User: How can a small helical binder cover a greasy patch while accommodating the charges around it? That is the problem posed by this site on a TnsD family Tn7-like transposition protein from Vibrionaceae.

Target sequence: MFNDHGYSEIIKEVKAKEKVCAVAPKSYFKAGAKSCEEMRERWKLLISTMPIKTARSFSGGGALYAWLYRNDRDWLLAFNRVNHSQLVVRKKKVDWRARDRVLTKHLLSVIERLDSVIEGPRRSKNFLLKQLEDYGTVSKKLNLLPLLSCTLNRYQESIFEFQARRLVITVIKTKQTSEGMSRWQLMRSASLSKERILPIVDSLLDWAVSRSKLK

Starting minibinder: MTDEEIEKLFKEFMKEFPGVNPEVLKDLMDFMREIMKKVPETSKKRVAKYFKLLVKFEYESRK

Modelled complex:
Amino acid sequence: MFNDHGYSEIIKEVKAKEKVCAVAPKSYFKAGAKSCEEMRERWKLLISTMPIKTARSFSGGGALYAWLYRNDRDWLLAFNRVNHSQLVVRKKKVDWRARDRVLTKHLLSVIERLDSVIEGPRRSKNFLLKQLEDYGTVSKKLNLLPLLSCTLNRYQESIFEFQARRLVITVIKTKQTSEGMSRWQLMRSASLSKERILPIVDSLLDWAVSRSKLK
Amino acid sequence: MTDEEIEKLFKEFMKEFPGVNPEVLKDLMDFMREIMKKVPETSKKRVAKYFKLLVKFEYESRK
């Protein structure tokens, strides 16, 4: 259920953020020197990882090329002329936009699997990243992976959400054992501390202990 | 989550787990409501899922 709508919602959220950042209409329409410098750097980055022809066909690359052609043509043509015969096709170079989509779909699949299992460590941002291939590179390149970054922020487990999950696990185990456990044994099993436990989670523990005695 | 959304969840749990002890369901829904006041908006769907597991467990253990 989350995965059926999760990818689409992530796409919408990222597009909304890009639209807000891109909606600086005065600077866009004026095409100031700052805008030219930003667009040049974006083009340099794009063709450092793919051939110019591929970059022009990539989502957003065509619009970037068209903008530069209209507003900074001399630079664009000169830069591309120098780099045309040096089309960088390196086996180790990553198409970060395609990688972002693949990793995001993988992460949503991991989240679905984790959601079907109530046990396990906190699903922090770092924990979720470690479930993906090439963690070392991906964690350093999150600025090139907006869909993945958005997904991590959306689905990471908060400390309070983790308390709720630990409580659920503890209550279910208490009822399954039939041996009964003291409140402090339950807190230790759930890794709940007096200093950080939500008061209502604390009260639910009391409720759970009371009910196990009654059967 | 709003009180309306929580009441919708209550009705869905009653429909999905007919015959669960209504006093137990009410207690769990009250605990869930209070936890939802303390957690970020992005956590509320997961919290609802965890309480659904508790309700399901209570429903199955009645037998």

Advisor: The binder's second helix lays F31 against target I200, L204 and W207. Its third sets L54 on target V168 and V171, with salt bridges from R46 and E58 on either side. All structures and effects discussed here are computed predictions, not measurements. Each trial mutates the template, meaning the best design so far.

User: Rate L54F as positive, negative, or null for affinity.

Advisor: Negative, by prediction. The pose shifts, and the new ring meets target I172 and K173 instead of V168 and V171. Binder L28 also loses target W207.

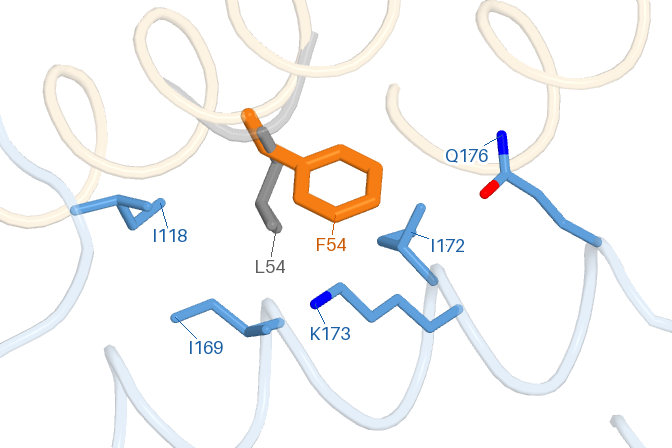
L54F near target I172 and K173, with the old binder overlaid on the new pose, the old side chain gray, the new orange and target residues blue. The close-ups each come from a single predicted structure, whose polar contacts are dashed; the text follows the consensus of the predictions, so the two can differ.

User: Does F31Q/F51L make the association less stable?

Advisor: No, predicted stability is about the same. Glutamine gives up F31's broad hydrophobic contact, while position 51 moves from target L204 to W207. The shifted pose brings binder I35 to target L204 and binder P40 to target F160, perhaps compensating.

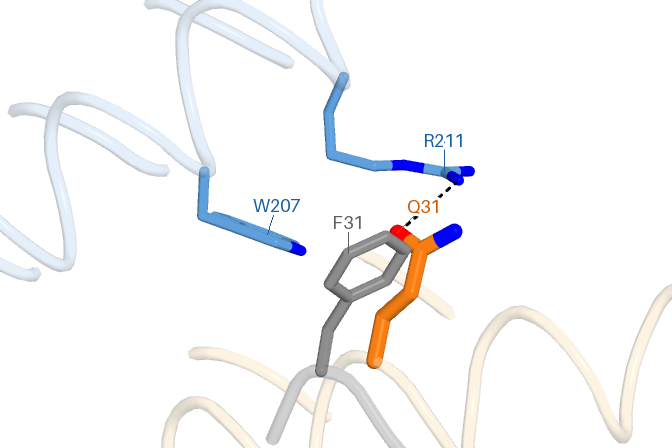
F31Q near target W207 and R211, with the old binder overlaid.

User: Does S61Y do anything to binding at all?

Advisor: Not really, it's modelled as neutral. Neither residue makes steady target contact from this end of helix 3.

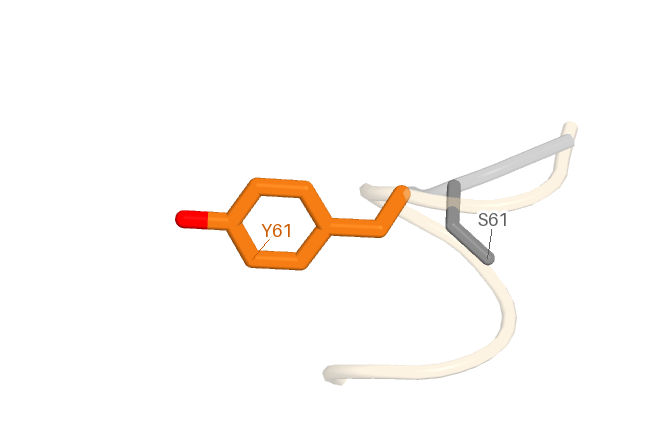
S61Y with the old binder overlaid and no target residue close enough to draw.

User: How would you rate R46L for affinity?

Advisor: Null is the expectation. Leucine loses the salt bridges to target D115 and E161 and the hydrogen bonds to the target backbone, but still touches E161. New packing against target F160 may offset the loss.

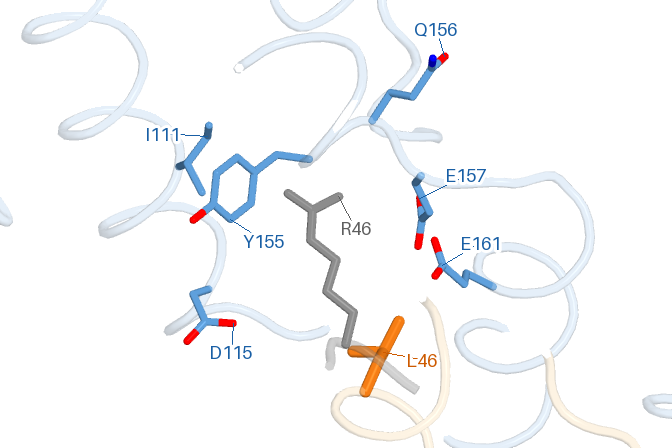
R46L beside target D115, Y155, Q156 and E161.

User: Does R46L/F51H destabilize the association?

Advisor: Yes, greatly, in the prediction, and no reliable pose emerges. Since R46L alone is tolerated, suspicion falls on placing a more polar histidine by target L204, or on the combination.

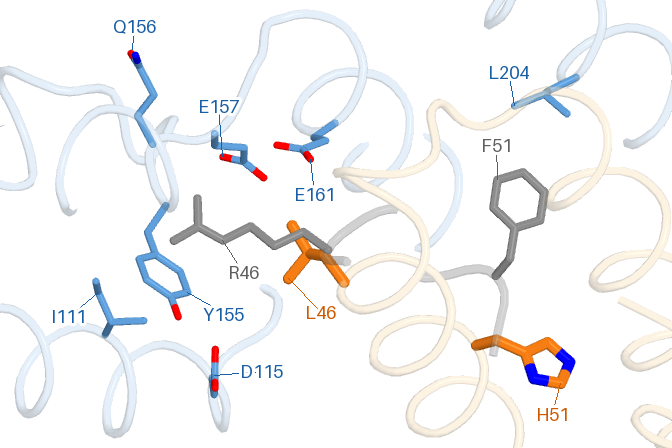
R46L/F51H with target D115, E161 and L204.

User: Does K49Y affect binding at all?

Advisor: Not really, it's computed to be neutral. Lysine only grazes target D115, whereas tyrosine rests on target S116 and hydrogen-bonds to its backbone. An added contact need not bring a gain.

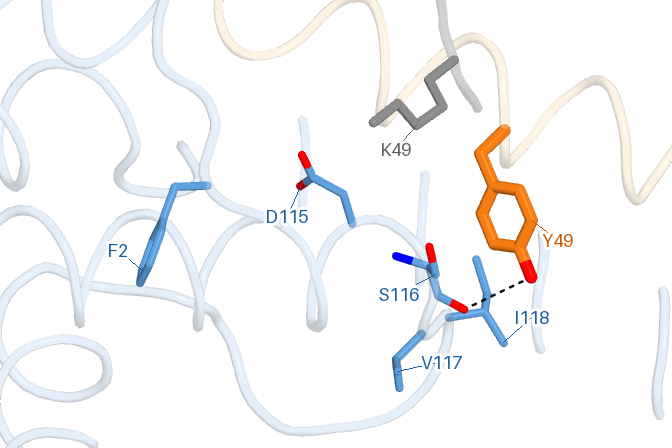
K49Y near target D115, S116 and I118.

User: Is D27W positive, negative, or null?

Advisor: Negative for predicted affinity. Aspartate merely brushes target W207, while tryptophan reaches from helix 2 across target V171, K175, W207 and R211. Its bulk may displace helix 3, since binder F51, L54 and E58 all lose contacts.

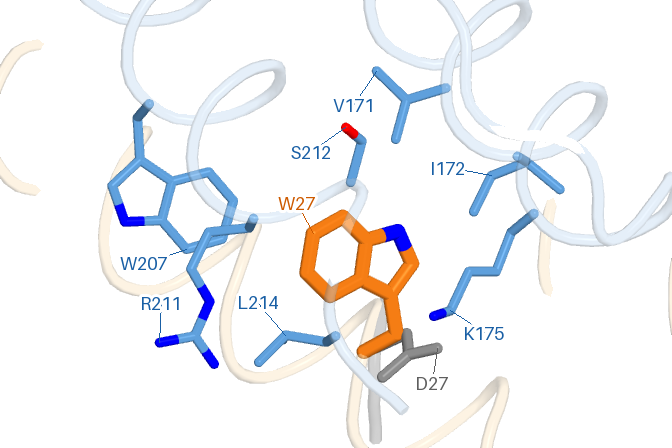
D27W among target V171, K175, W207 and R211, with the old binder overlaid.

User: Does L54F/F57V/E58A make the complex less stable?

Advisor: No, it is predicted to be more stable, and this becomes the template. In a shifted pose, F54 keeps target V168 and V171 and adds L167, L204 and W207. V57 stays against target I172 and K175, while A58 gives up salt bridges to target K175 and R211. L54F alone hurts, so smaller neighbours may let the ring settle.

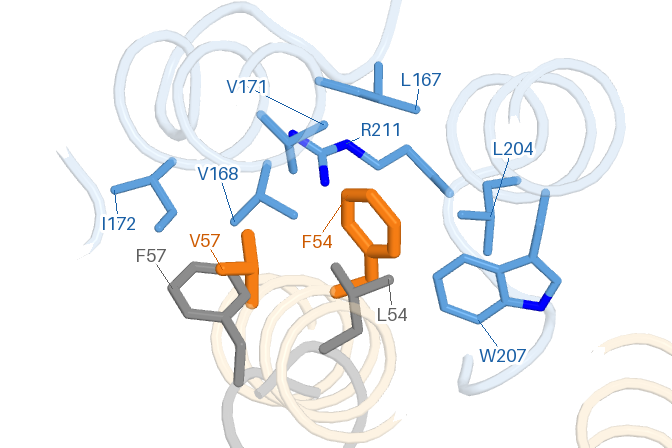
L54F/F57V against target L167, V168, V171, L204 and W207.

User: Does P40K do anything to binding?

Advisor: Yes, it sharply weakens predicted binding, leaving no dependable pose. The loop proline lies against target F160, and its rigidity may also help position the helices.

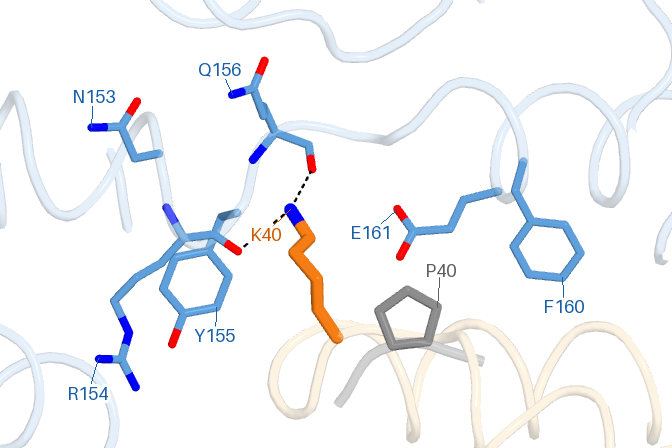
P40K near target F160 and E161.

User: Rate K38W/V55A for affinity.

Advisor: Strongly negative, as modelled. In the template, K38 touches target I200 and V55 touches target W207. The mutant cannot be placed confidently, and neither mutation can be singled out.

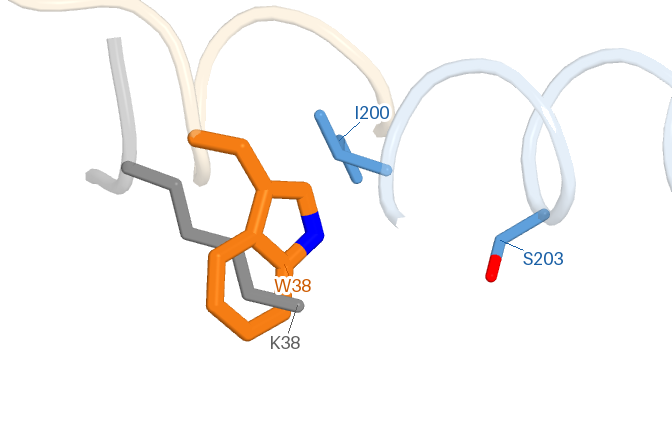
K38W beside target I200 and S203.

User: Does Y50I loosen the association?

Advisor: No, it is expected to tighten it, and Y50I joins the template. Isoleucine keeps tyrosine's contacts with target A164, R165 and V168 but drops I118. The pose shifts, bringing binder V24 and D27 onto target W207, so the compact side chain may allow better seating.

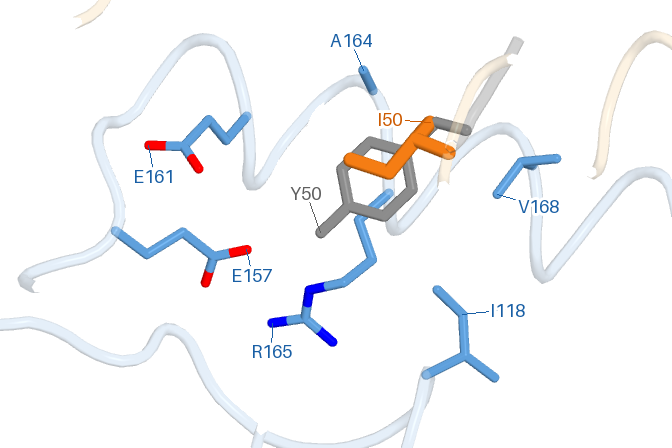
Y50I with target I118, A164, R165 and V168.

User: Does L28V/T42S/F54M change binding at all?

Advisor: Yes, predicted binding is far weaker, with no trustworthy pose. Each mutation alters a contact residue: L28 lies on target W207, T42 on target R154 and Y155, and F54 on target L167, V168 and L204. Lost packing is plausible, but the blame cannot be divided.

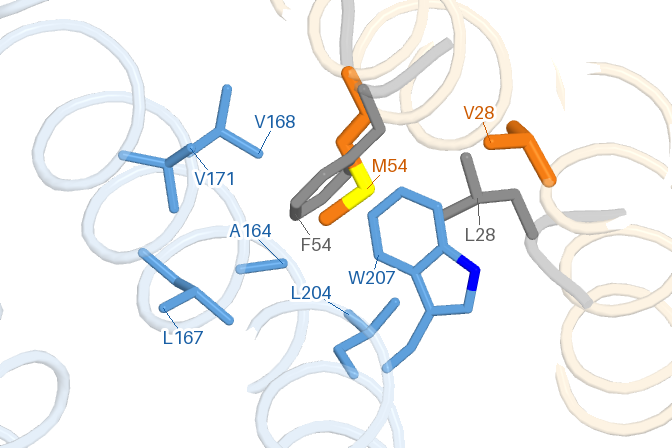
F54M/L28V with target L167, V168, L204 and W207.

User: Positive, negative, or null for D27Q/F31L/S43D?

Advisor: Strongly negative for computed affinity. Position 27 loses its hydrogen bond to target W207, and L31 only skims target S203 and L204 as the pose shifts. D43 replaces serine's hydrogen bond to target E161 with a potentially repulsive negative charge.

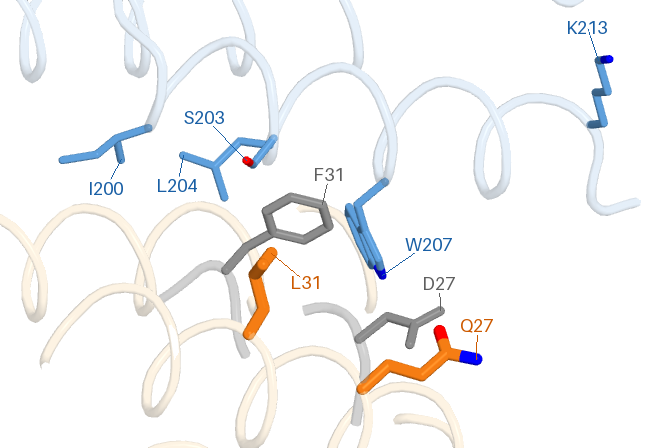
F31L/D27Q near target S203, L204 and W207.

User: Does F31L alone make the association less stable?

Advisor: No, modelled stability rises, making this the template. Leucine keeps target S203 and L204 while releasing I200 and W207, and binder I35 and V47 gain target F160. The previous trial's loss therefore probably involves D27Q, S43D or the combination.

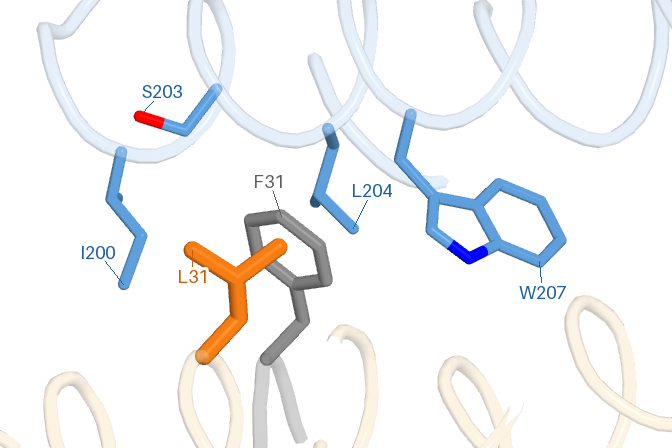
F31L with target I200, S203, L204 and W207.

User: Does L31V/A58I/S61N have any effect on binding?

Advisor: Yes, it is predicted to weaken it greatly, and the pose is uncertain. Valine may fall short of target L204, or isoleucine may crowd target W207 where A58 fits. S61 has little contact to lose, but no mutation is isolated.

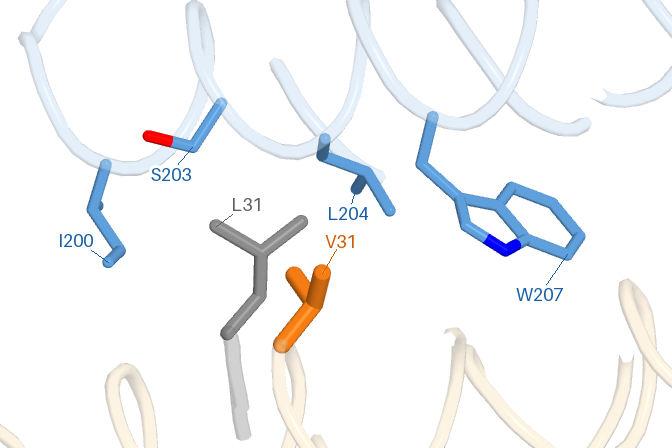
L31V near target S203 and L204.

User: Rate V24D/I35A for affinity.

Advisor: Positive, by prediction, and both enter the template. D24 stays on target W207, hydrogen-bonds to it and adds a salt bridge to target R211, which valine cannot make. A35 keeps target F160 and leaves target I200, which binder L31 picks up. Either mutation could supply the gain.

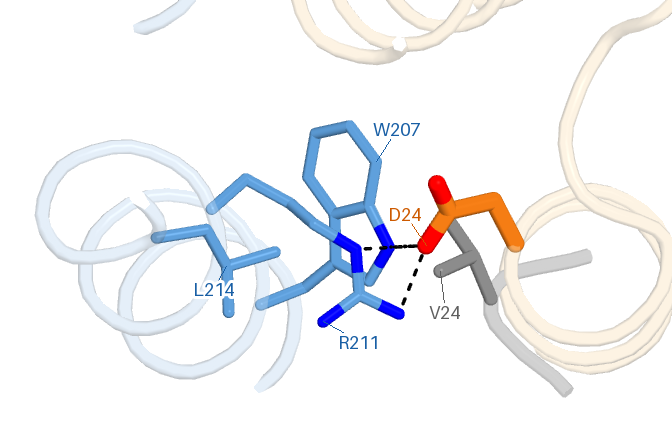
V24D beside target W207, R211 and L214.

User: Is the association less stable with V47R/F51L?

Advisor: Yes, far less, in the model. Position 47 trades packing against target F160 for a salt bridge to target E161, and position 51 loses target L204. Binder D24 and D27 also lose contacts with target W207. The new charge pair apparently cannot repay these losses.

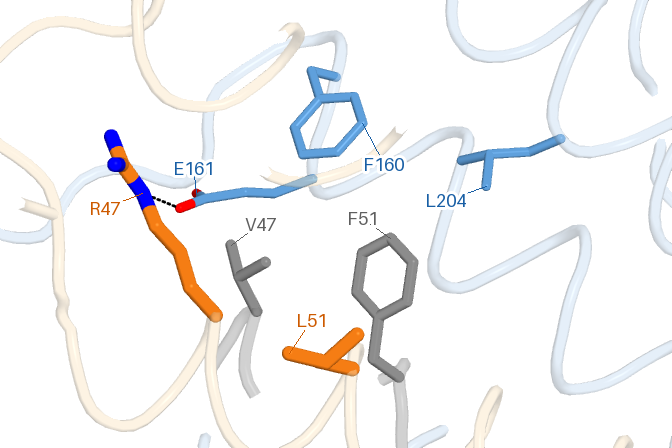
V47R/F51L with target F160, E161 and L204.

User: Does D27F/R33K/T42L do anything to binding?

Advisor: Yes, expected binding is much weaker, in a different pose. F27 spreads over target V171, K175 and W207 but loses aspartate's salt bridge to target R211. L42 loses threonine's hydrogen bond to the backbone of target R154. Position 33 has no steady contact either way.

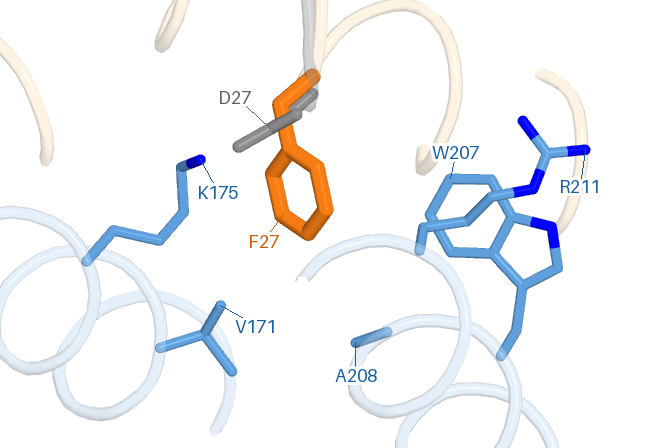
D27F among target V171, K175, W207 and R211, with the old binder overlaid.

User: Which design comes out best overall?

Advisor: The one carrying V24D/F31L/I35A/Y50I/L54F/F57V/E58A. It is predicted to bind far better than the start, with a confidently modelled interface.

Final sequence: MTDEEIEKLFKEFMKEFPGVNPEDLKDLMDLMREAMKKVPETSKKRVAKIFKLFVKVAYESRK

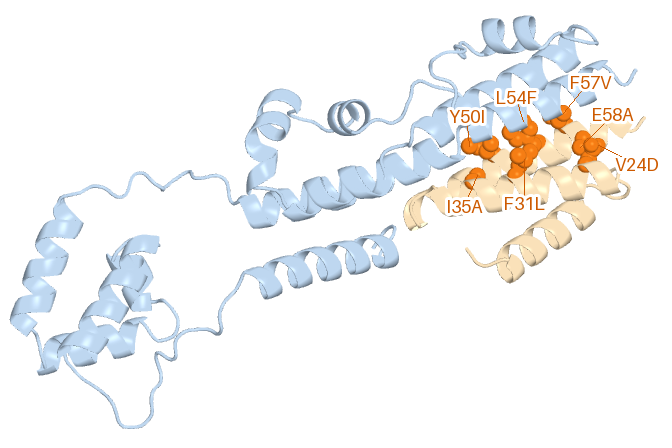
The final complex, with the target pale blue, the binder pale orange and side chains that differ from the start as orange spheres.

User: What does this target want from a binder?

Advisor: The predictions favor a hydrophobic core of carefully sized side chains. Binder F54 covers target L167, V168, L204 and W207, and is favored alongside the small V57 and A58. Aliphatic residues beat the original aromatics at binder positions 31 and 50. Binder L28 meets target W207, binder F51 meets target L204, and binder A35, V39 and V47 surround target F160.

At the rim, they favor binder D24 and D27 facing target R211, and small hydroxyl residues at binder 42 and 43 for the target's R154 backbone and E161. Binder R46 also pairs with target E161, though leucine is tolerated there in the starting design.

They argue against large aromatics at binder position 27, lysine in place of P40, and F54 with its original bulky neighbours. Charges at binder 43 or 47 and extra bulk at 58 in place of alanine also look risky, although that evidence comes only from combined mutations.